# Minibinder variants against the Nymphalidae Jg1653 protein

Target, Jg1653 protein from Nymphalidae (possibly a single domain of it): MTDYHVLGVLSSAQLRQWVRGKAECKLERVILAGQGHRLLAKAEALPLSQYLTNLILKCDALHAAVEKGSLLELQELLDHDHNRQKYVACYDEAGVGLLHKAVFYNYTDIVVWLVNNYSQLVHQRDSVSIVLALSHSKS

Starting minibinder: MPSPAELERKRALFIAGTVFALIAMLLPPRSPEDREFKRELRRLAIRIVKGEFSPEQIERLLREAERFVESGDARRKEELRRLVEEYLRQ

Predicted starting complex, target first:
């Protein structure tokens, strides 16, 4: 359900039905899986709620903060958000999570902060999660 | 807009590269050999993301990385180092 390919499996008609029916939880999961911009394209001018529109922007901002290496921006985006535990798990369009991205770009301050404050990210799927779990147990 | 297949390939390459970036980040820089190995791992991660290796080569790299991470012993570390250096030379 959080797989990058969710939109590739669902028809445009199914997605438009969800938008018309205001299936906010289902649409939220699609956006958090990194498919917010594809959802907008498939909705074909059907209005998304302000909440869902803001969520797309939030996910974009979270990934941008990590990509530029700004721990301060990342903290500002998350620390005052009631939904921070949910949003920190967001994927970008390619299906890459915040922690994986911070590791790849070698932003050690972001990696340490994410691991210490959002430990669930260590187990966020695939083989990298195993390596992170082993490394976490040794620090 | 990239196709779903293109996005999945980019994700797979990024995830594979991140394994080596993580090993580089966590390897203590206790010797000049370790510091060079960390640099090599970072270079390898970048080249993986750029698509410079076949799926079979990436799978071999990932198997050796997993063996090193699971055991941590010097033999597995040297085996991984040799493989990384071999791939960087191509």
């Amino acid at each position: 359900m959080t797989d990058y390919h969710v939109l590739g499996v669902l028809s445009s008609a199914q997605l438009r039905q969800w938008v018309r029916g205001k299936a906010e939880c289902k649409l939220e999961r699609v956006i958090l899986a990194g498919q917010g911009h594809r959802l907008l394209a498939k909705a074909e001018a059907l209005p998304l709620s302000q909440y869902l529109t803001n969520l797309i922007l939030k996910c974009d901002a979270l990934h941008a903060a990590v990509e530029k290496g700004s721990l301060l921006e990342l903290q500002e985006l998350l620390d005052h958000d009631h939904n921070r535990q949910k949003y920190v798990a967001c994927y970008d369009e390619a299906g890459v999570g915040l922690l994986h991205k911070a590791v790849f770009y070698n932003y050690t301050d972001i990696v340490v902060w994410l691991v210490n404050n959002y430990s669930q990210l260590v187990h966020q799927r695939d083989s990298v999660s195993i390596v992170l779990a082993l490394s976490h147990s040794k620090s | 807009m990239p196709s779903p297949a293109e996005l999945e390939r980019k994700r797979a390459l990024f995830i594979a590269g991140t394994v080596f970036a993580l090993i580089a980040m966590l390897l203590p820089p206790r010797s000049p050999e370790d510091r060079e190995f960390k640099r090599e791992l970072r270079r390898l991660a970048i080249r993986i993301v750029k698509g410079e290796f076949s799926p079979e080569q990436i799978e071999r790299l990932l198997r050796e990385a997993e063996r090193f991470v699971e055991s941590g012993d010097a033999r597995r570390k040297e085996e991984l180092r040799r493989l990384v250096e071999e791939y960087l030379r191509q």

All structures and effects on binding described here were computed, and none was measured in an experiment.

1. There was reason to expect that I15M would make binding to the target stronger. In the binder's first helix, Ile15 had rested against the target's His100, Asp126 and Val128, whereas Met15 lay against Val96 and His100. The longer, unbranched side chain may have fitted this spot more easily. Contacts shifted elsewhere too, with binder Lys10 reaching target Ala94 and binder Arg42 reaching target Asn106. The variant became the parent.

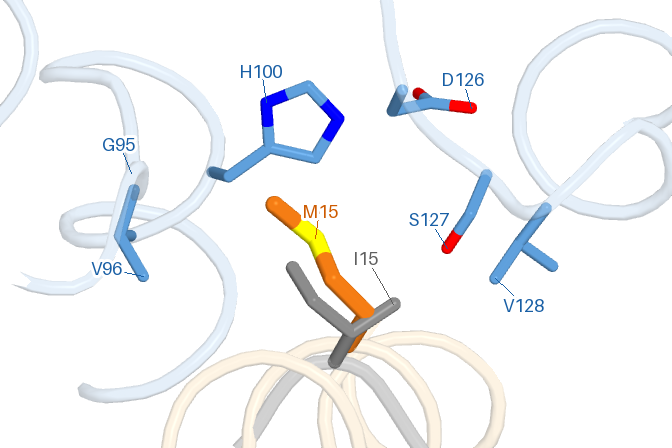
I15M, with the old side chain in gray, the new one in orange and target residues, including Val96, His100, Asp126 and Val128, in blue. These views use one predicted model apiece and draw its polar contacts as dashes; the discussion ignores those that don't recur across predictions.

2. M15Q, compared with the parent, produced much looser predicted binding. Met15 had covered the target's Val96 and His100, but with glutamine the binder could not be placed reliably. Glutamine is about as long as methionine but ends in a polar amide, which suggested that the site needed nonpolar character as well as reach. Met15 stayed.

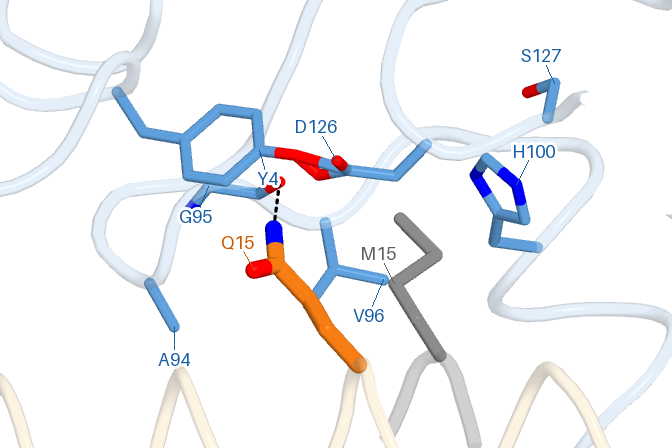
M15Q beside target Val96, His100 and Asp126.

3. With L22V, the parent was predicted to remain by far the better binder. Leu22, farther along the first helix, had met the target's Val103, Val131 and Leu134, and the valine variant had no dependable binding mode. Valine is also hydrophobic, but it branches at the beta carbon, which crowds the backbone and suits a helix less well. That shape may have been the difficulty, and the mutation was dropped.

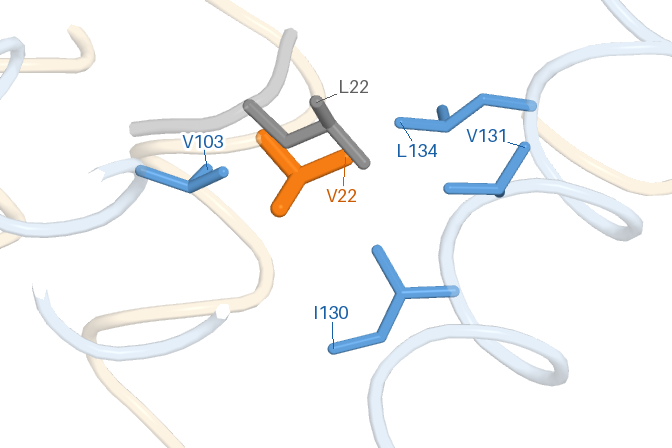
L22V near target Val103, Val131 and Leu134.

4. What P4L did to modelled binding, relative to the parent, was improve it. Pro4, near the start of the first helix, had made no consistent contact with the target, and Leu4 only grazed the target's Gly8. Binder Leu22 also lost its contact with target Leu134. These changes explained little, although leucine may have offered a little more nonpolar surface or altered the start of the helix. P4L was carried forward.

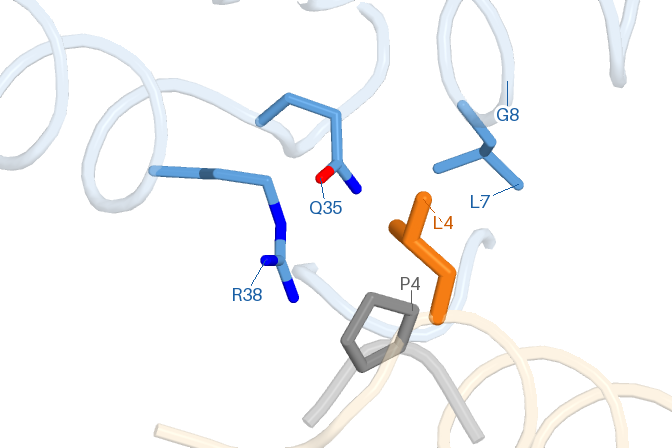
P4L near target Gly8, Gln35 and Arg38.

5. G17A was expected to make binding much weaker. Gly17, midway along the first helix, had been in slight contact with the target's Phe104, and the alanine variant gave no trustworthy complex. Alanine normally stabilizes a helix relative to glycine, so a plausible reading was that even a methyl group did not fit, either near that ring or within the binder. Gly17 was retained.

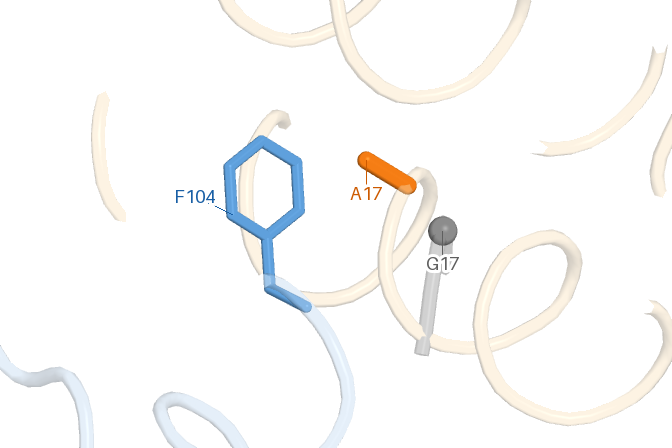
G17A next to target Phe104.

6. R11Q gave far looser computed binding than the parent. Arg11, in the first helix, had lain along the target's Ala94 and Gly95 and formed a hydrogen bond to the Gly95 backbone. Gln11 kept the packing but lost the hydrogen bond. Removing the positive charge near the target's Arg125 did not compensate, which suggested that arginine's long reach and hydrogen-bonding tip mattered more than that repulsion. The parent was unchanged.

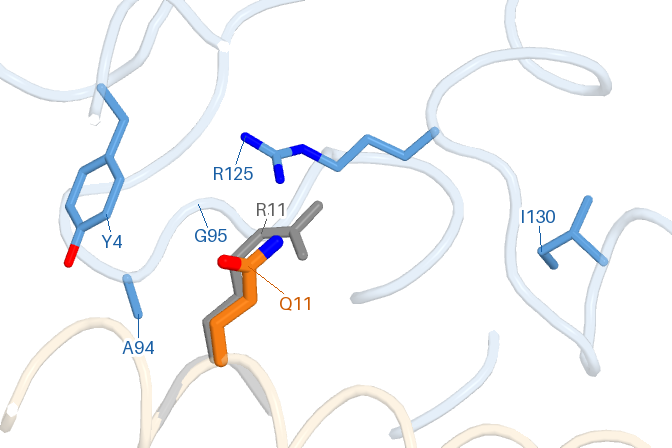
R11Q with target Ala94, Gly95 and Arg125.

7. Once L22A was made, the parent was outperformed as a predicted binder. Leu22 had by then been resting only on the target's Val103, and Ala22 just brushed it, so added contact could not account for the gain. Because leucine was tolerated and valine was not, size alone was no explanation either. Alanine and leucine both favor helices and lack beta branching, and the smaller one perhaps let the helix settle more comfortably. This variant became the parent.

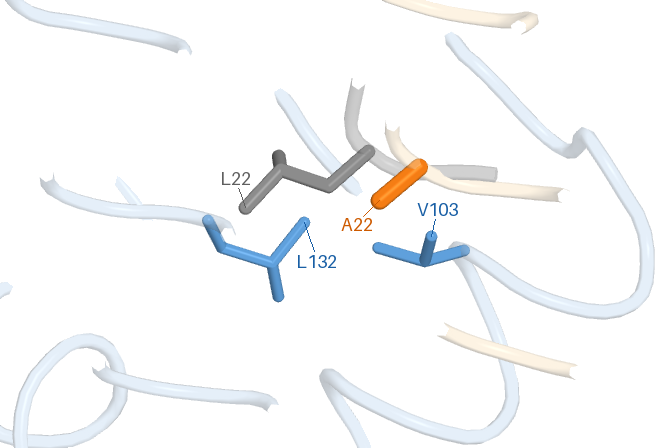
L22A near target Val103 and Leu132.

8. The effect of F14D+M25R on predicted binding was to reduce it sharply, and no reliable arrangement of the two chains emerged. In the parent's first helix, Phe14 had sat against the target's Val96, Lys101 and Phe104, and Met25 against Asn106 and Val111. Both mutations put a charge where a nonpolar side chain had covered target surface, probably at a cost in packing and desolvation. Their effects could not be separated, and neither was kept.

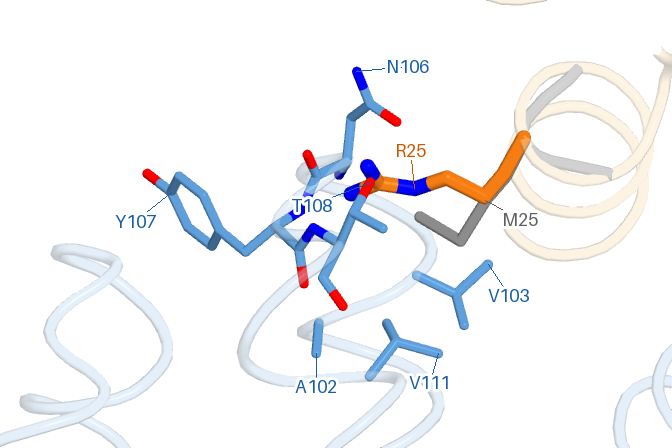
M25R near target Val103, Asn106 and Val111, with the variant laid onto the parent's pose.

9. There was reason to expect weaker binding from L7W. Leu7, early in the first helix, had leaned on the target's Glu93, while Trp7 met Tyr4 and Gly95 instead. Binder Met25 gained target Val103, but the backbone hydrogen bond from binder Pro2 to target Arg38 disappeared. Binder Arg11 and Phe14 also lost target Ala94 and Lys101, respectively. The bulky indole seemed to have displaced its neighbors, and Leu7 stayed.

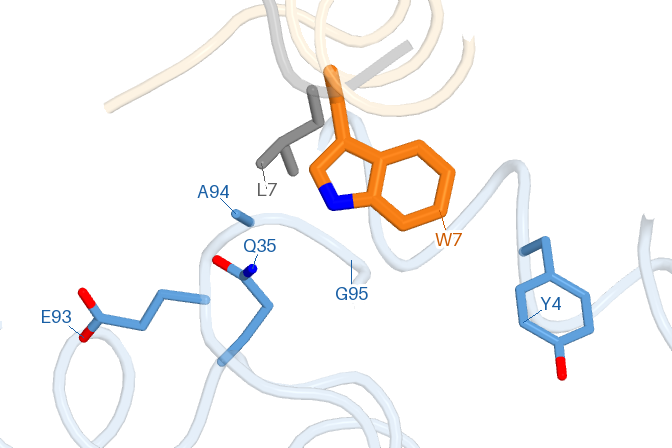
L7W near target Tyr4, Glu93 and Gly95, with the parent laid onto the variant's pose.

10. I46E, compared with the parent, produced about equivalent binding in the prediction. Ile46, in the second helix, had made only glancing contact with the target's Phe104, and Glu46 did the same. The position was probably peripheral enough for a carboxylate to remain in water. The mutation was not adopted.

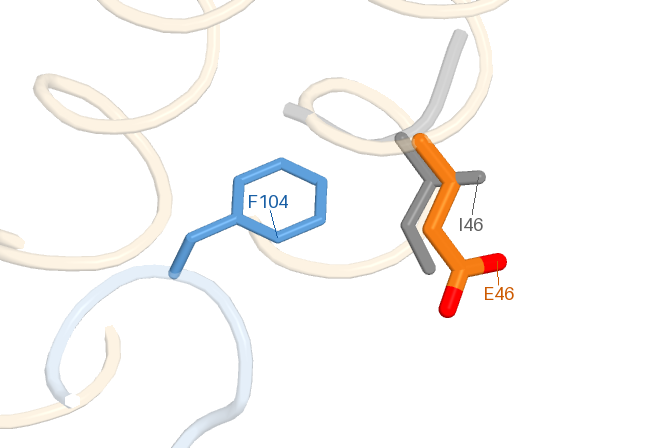
I46E beside target Phe104.

11. With A22V, the parent stood as much the better binder in the models. Ala22 had lightly touched the target's Val103, whereas Val22 pressed against Ala133. Binder Thr18 gained a hydrogen bond to target His100 but lost Val103, while binder Arg11 and Met15 lost target Gly95 and Val96, respectively. Valine had now fared poorly in place of both leucine and alanine, consistent with beta branching here disturbing how the helix sat. Ala22 was retained.

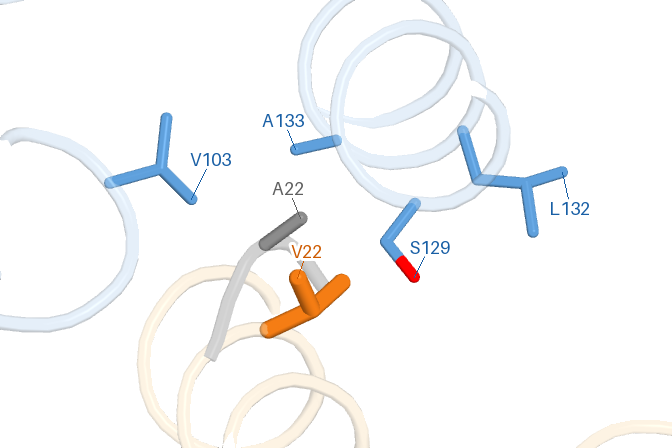
A22V with target Val103 and Ala133.

12. What L4A+V49I did to expected binding was reduce it greatly. In this parent, Leu4 had rested on the target's Gly8 and Val9, and Ala4 found no lasting contact. In the second helix, Ile49 met the target's Phe104 just as Val49 had. Binder Leu7 moved from target Glu93 to Tyr4. Losing the leucine would fit the earlier gain from P4L, but crowding by the larger Ile49 could not be excluded. Both mutations were discarded.

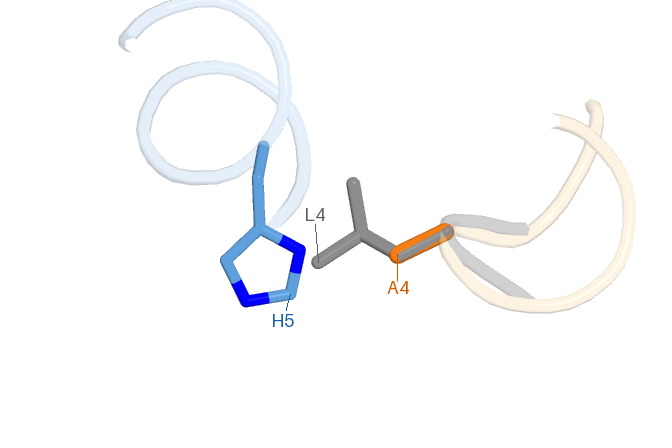
L4A near target His5, with the parent laid onto the variant's pose.

13. T18L+L26A was expected to make binding stronger. Thr18, in the middle of the first helix, had contacted the target's His100 and Val103, and Leu18 kept these while adding Phe104 and Ile130. Leu26 had skimmed the target's Leu132, Ser135 and His136, and Ala26 similarly skimmed Ala133 and His136. Binder Met25 and Ile46 also settled against target Val103 and Phe104, respectively. Better filling of a hydrophobic patch by Leu18 was a plausible cause, although neither mutation was tested alone. Both entered the parent.

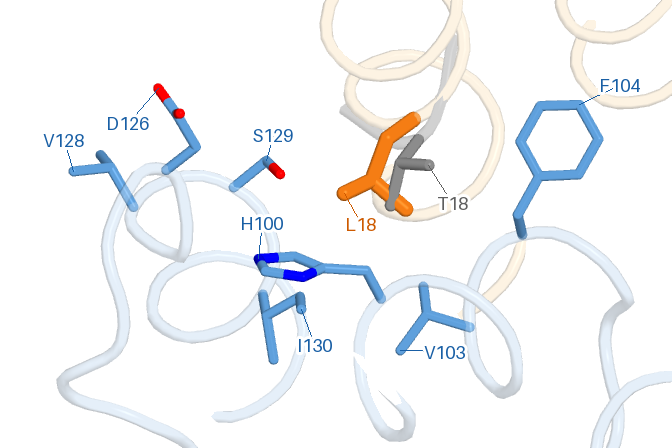
T18L among target His100, Val103, Phe104 and Ile130.

14. L7D produced looser modelled binding than the parent. Asp7 gave up leucine's packing against the target's Glu93 and formed a salt bridge with the target's Arg38. An exposed ion pair often gains little over contact with water, and the new carboxylate may also have been repelled by Glu93. Together with L7W, this pointed to a preference for a medium-sized nonpolar side chain. Leu7 was kept.

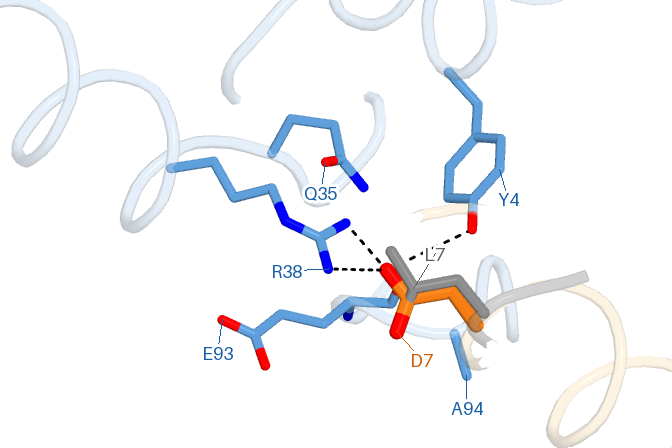
L7D near target Arg38 and Glu93.

15. With R11K+A26P, the parent was predicted to stay well ahead as a binder, and the variant could not be positioned with confidence. Arg11 had by then been lying against the target's Tyr4 and Ala94 and forming a salt bridge with Asp126, while Ala26 had only skirted the target's Ala133 and His136. Lysine keeps the charge but lacks arginine's flat, hydrogen-bonding guanidinium group, and proline can distort a helix. Either could have been responsible, and neither was carried forward.

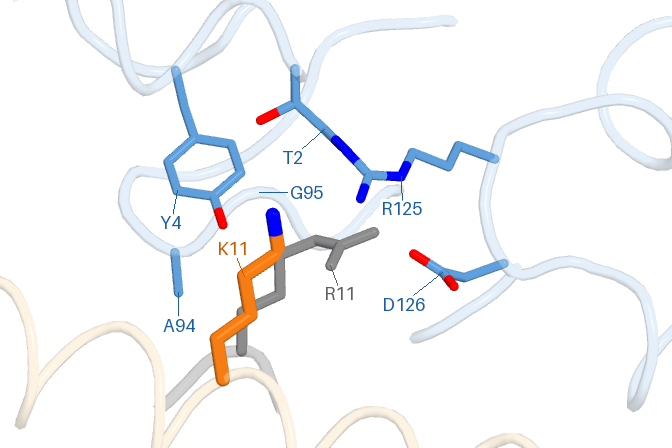
R11K near target Tyr4, Ala94 and Asp126, with the variant laid onto the parent's pose.

16. E8Y did essentially nothing to computed binding relative to the parent. Glu8, in the first helix, had rested against the target's His5, and Tyr8 did likewise, while binder Ala26 picked up a contact with target Leu132. That an acid and an aromatic ring served about equally suggested an undemanding position at the edge of the interface. Glu8 remained.

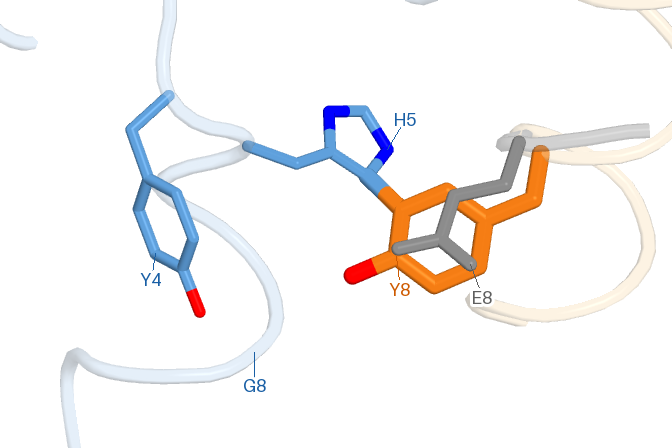
E8Y beside target Tyr4, His5 and Gly8.

17. There was reason to expect that R11V would weaken binding severely, and its placement on the target was uncertain. Valine could not reproduce the salt bridge from Arg11 to the target's Asp126, and it was probably too short to lie along Tyr4 and Ala94. As with glutamine, removing the like charge near the target's Arg125 brought no net benefit. Arg11 was retained.

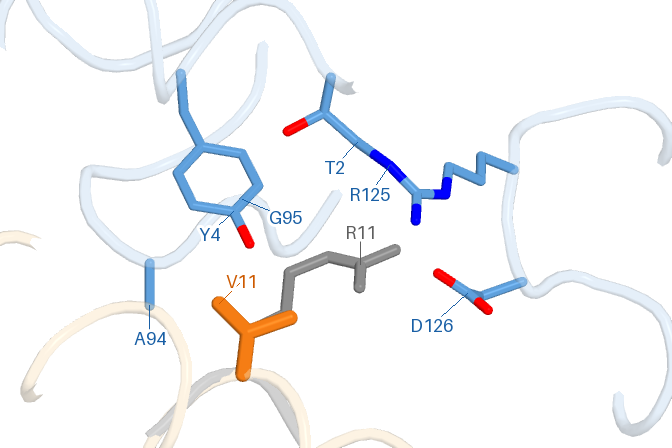
R11V near target Tyr4, Ala94, Arg125 and Asp126, with the variant laid onto the parent's pose.

18. L18F+A21I, compared with the parent, produced much looser predicted binding, with no well-defined complex. Leu18 had nestled among the target's His100, Val103, Phe104 and Ile130, and Ala21, one helical turn on, had lain against Phe104. Both mutations were hydrophobic but added bulk, so they may have overfilled a closely fitted surface. Which mattered more was unknown, and both were dropped.

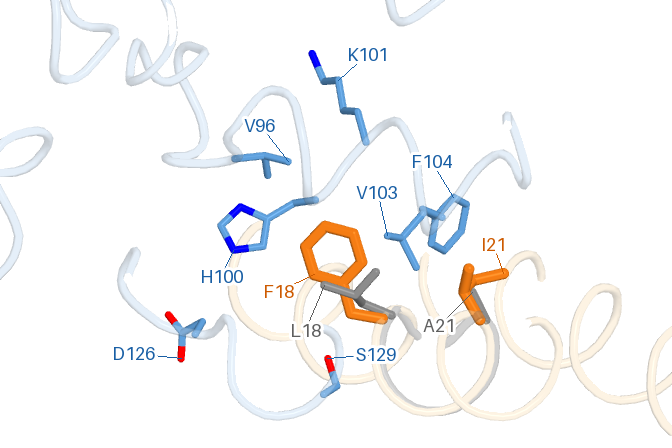
L18F+A21I near target His100, Val103 and Phe104, with the variant laid onto the parent's pose.

19. With L18R, the parent was expected to be the better binder by a wide margin, and no credible bound arrangement was found. Arginine put a long, charged side chain where Leu18 had met the target's His100, Val103, Phe104 and Ile130. Burying that charge in a mostly nonpolar patch, close to the target's Lys101, was probably costly. Leu18 stayed.

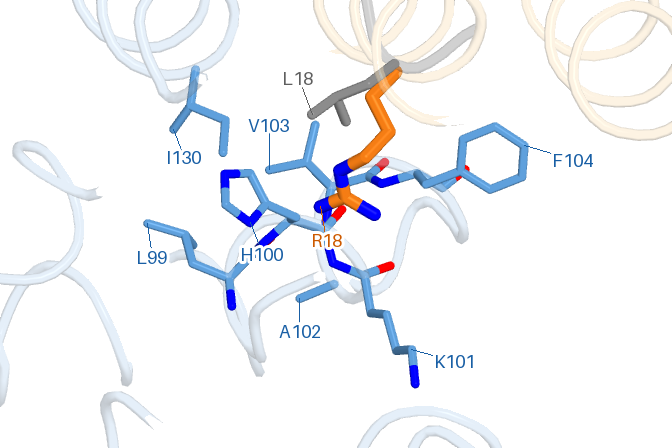
L18R near target His100, Lys101, Val103, Phe104 and Ile130, with the variant laid onto the parent's pose.

The best design overall was variant 13, which carried P4L+I15M+T18L+L22A+L26A. It was predicted to bind far better than the starting design, and its interface was modelled with confidence.

Final sequence: MPSLAELERKRALFMAGLVFAAIAMALPPRSPEDREFKRELRRLAIRIVKGEFSPEQIERLLREAERFVESGDARRKEELRRLVEEYLRQ

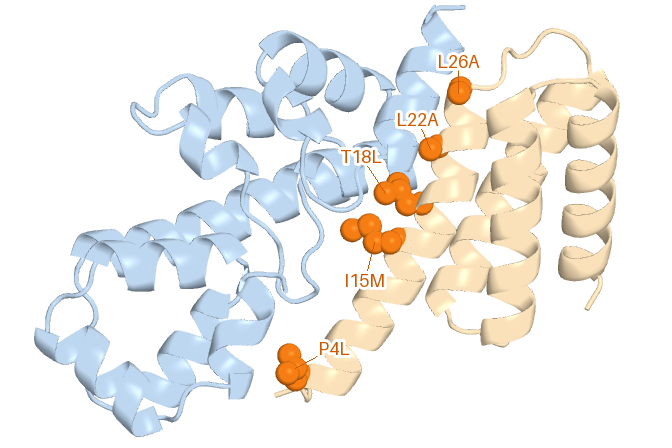
The whole final complex, with the target in pale blue, the binder in pale orange and the side chains that differ from the start as orange spheres.

The predictions favored a binder that laid a nonpolar face of its first helix across the target's Val96, His100, Val103, Phe104 and Ile130. Binder Phe14, Met15 and Leu18 formed the center of that face, and Met25 extended it toward target Asn106 and Val111. Binder Ala45, Ile46 and Val49 in the second helix closed around target Phe104. Position 15 did best with methionine, and position 18 with leucine, introduced together with Ala26. The neighboring positions appeared to need small side chains: glycine at 17, alanine at 22 and, less certainly, alanine at 21.

Toward the binder's N terminus, the models favored arginine at 11, pairing with target Asp126 despite the nearby Arg125. They also favored leucine at 4, near target His5, and at 7, against target Glu93. Binder positions 8 and 46 each tolerated a very different side chain.

The predictions argued against glutamine at 15, arginine at 18, valine at 22, tryptophan or aspartate at 7, and any loss of Arg11. On the weaker evidence of paired mutations, they also discouraged charges at 14 and 25, extra bulk at 18 and 21, and proline at 26.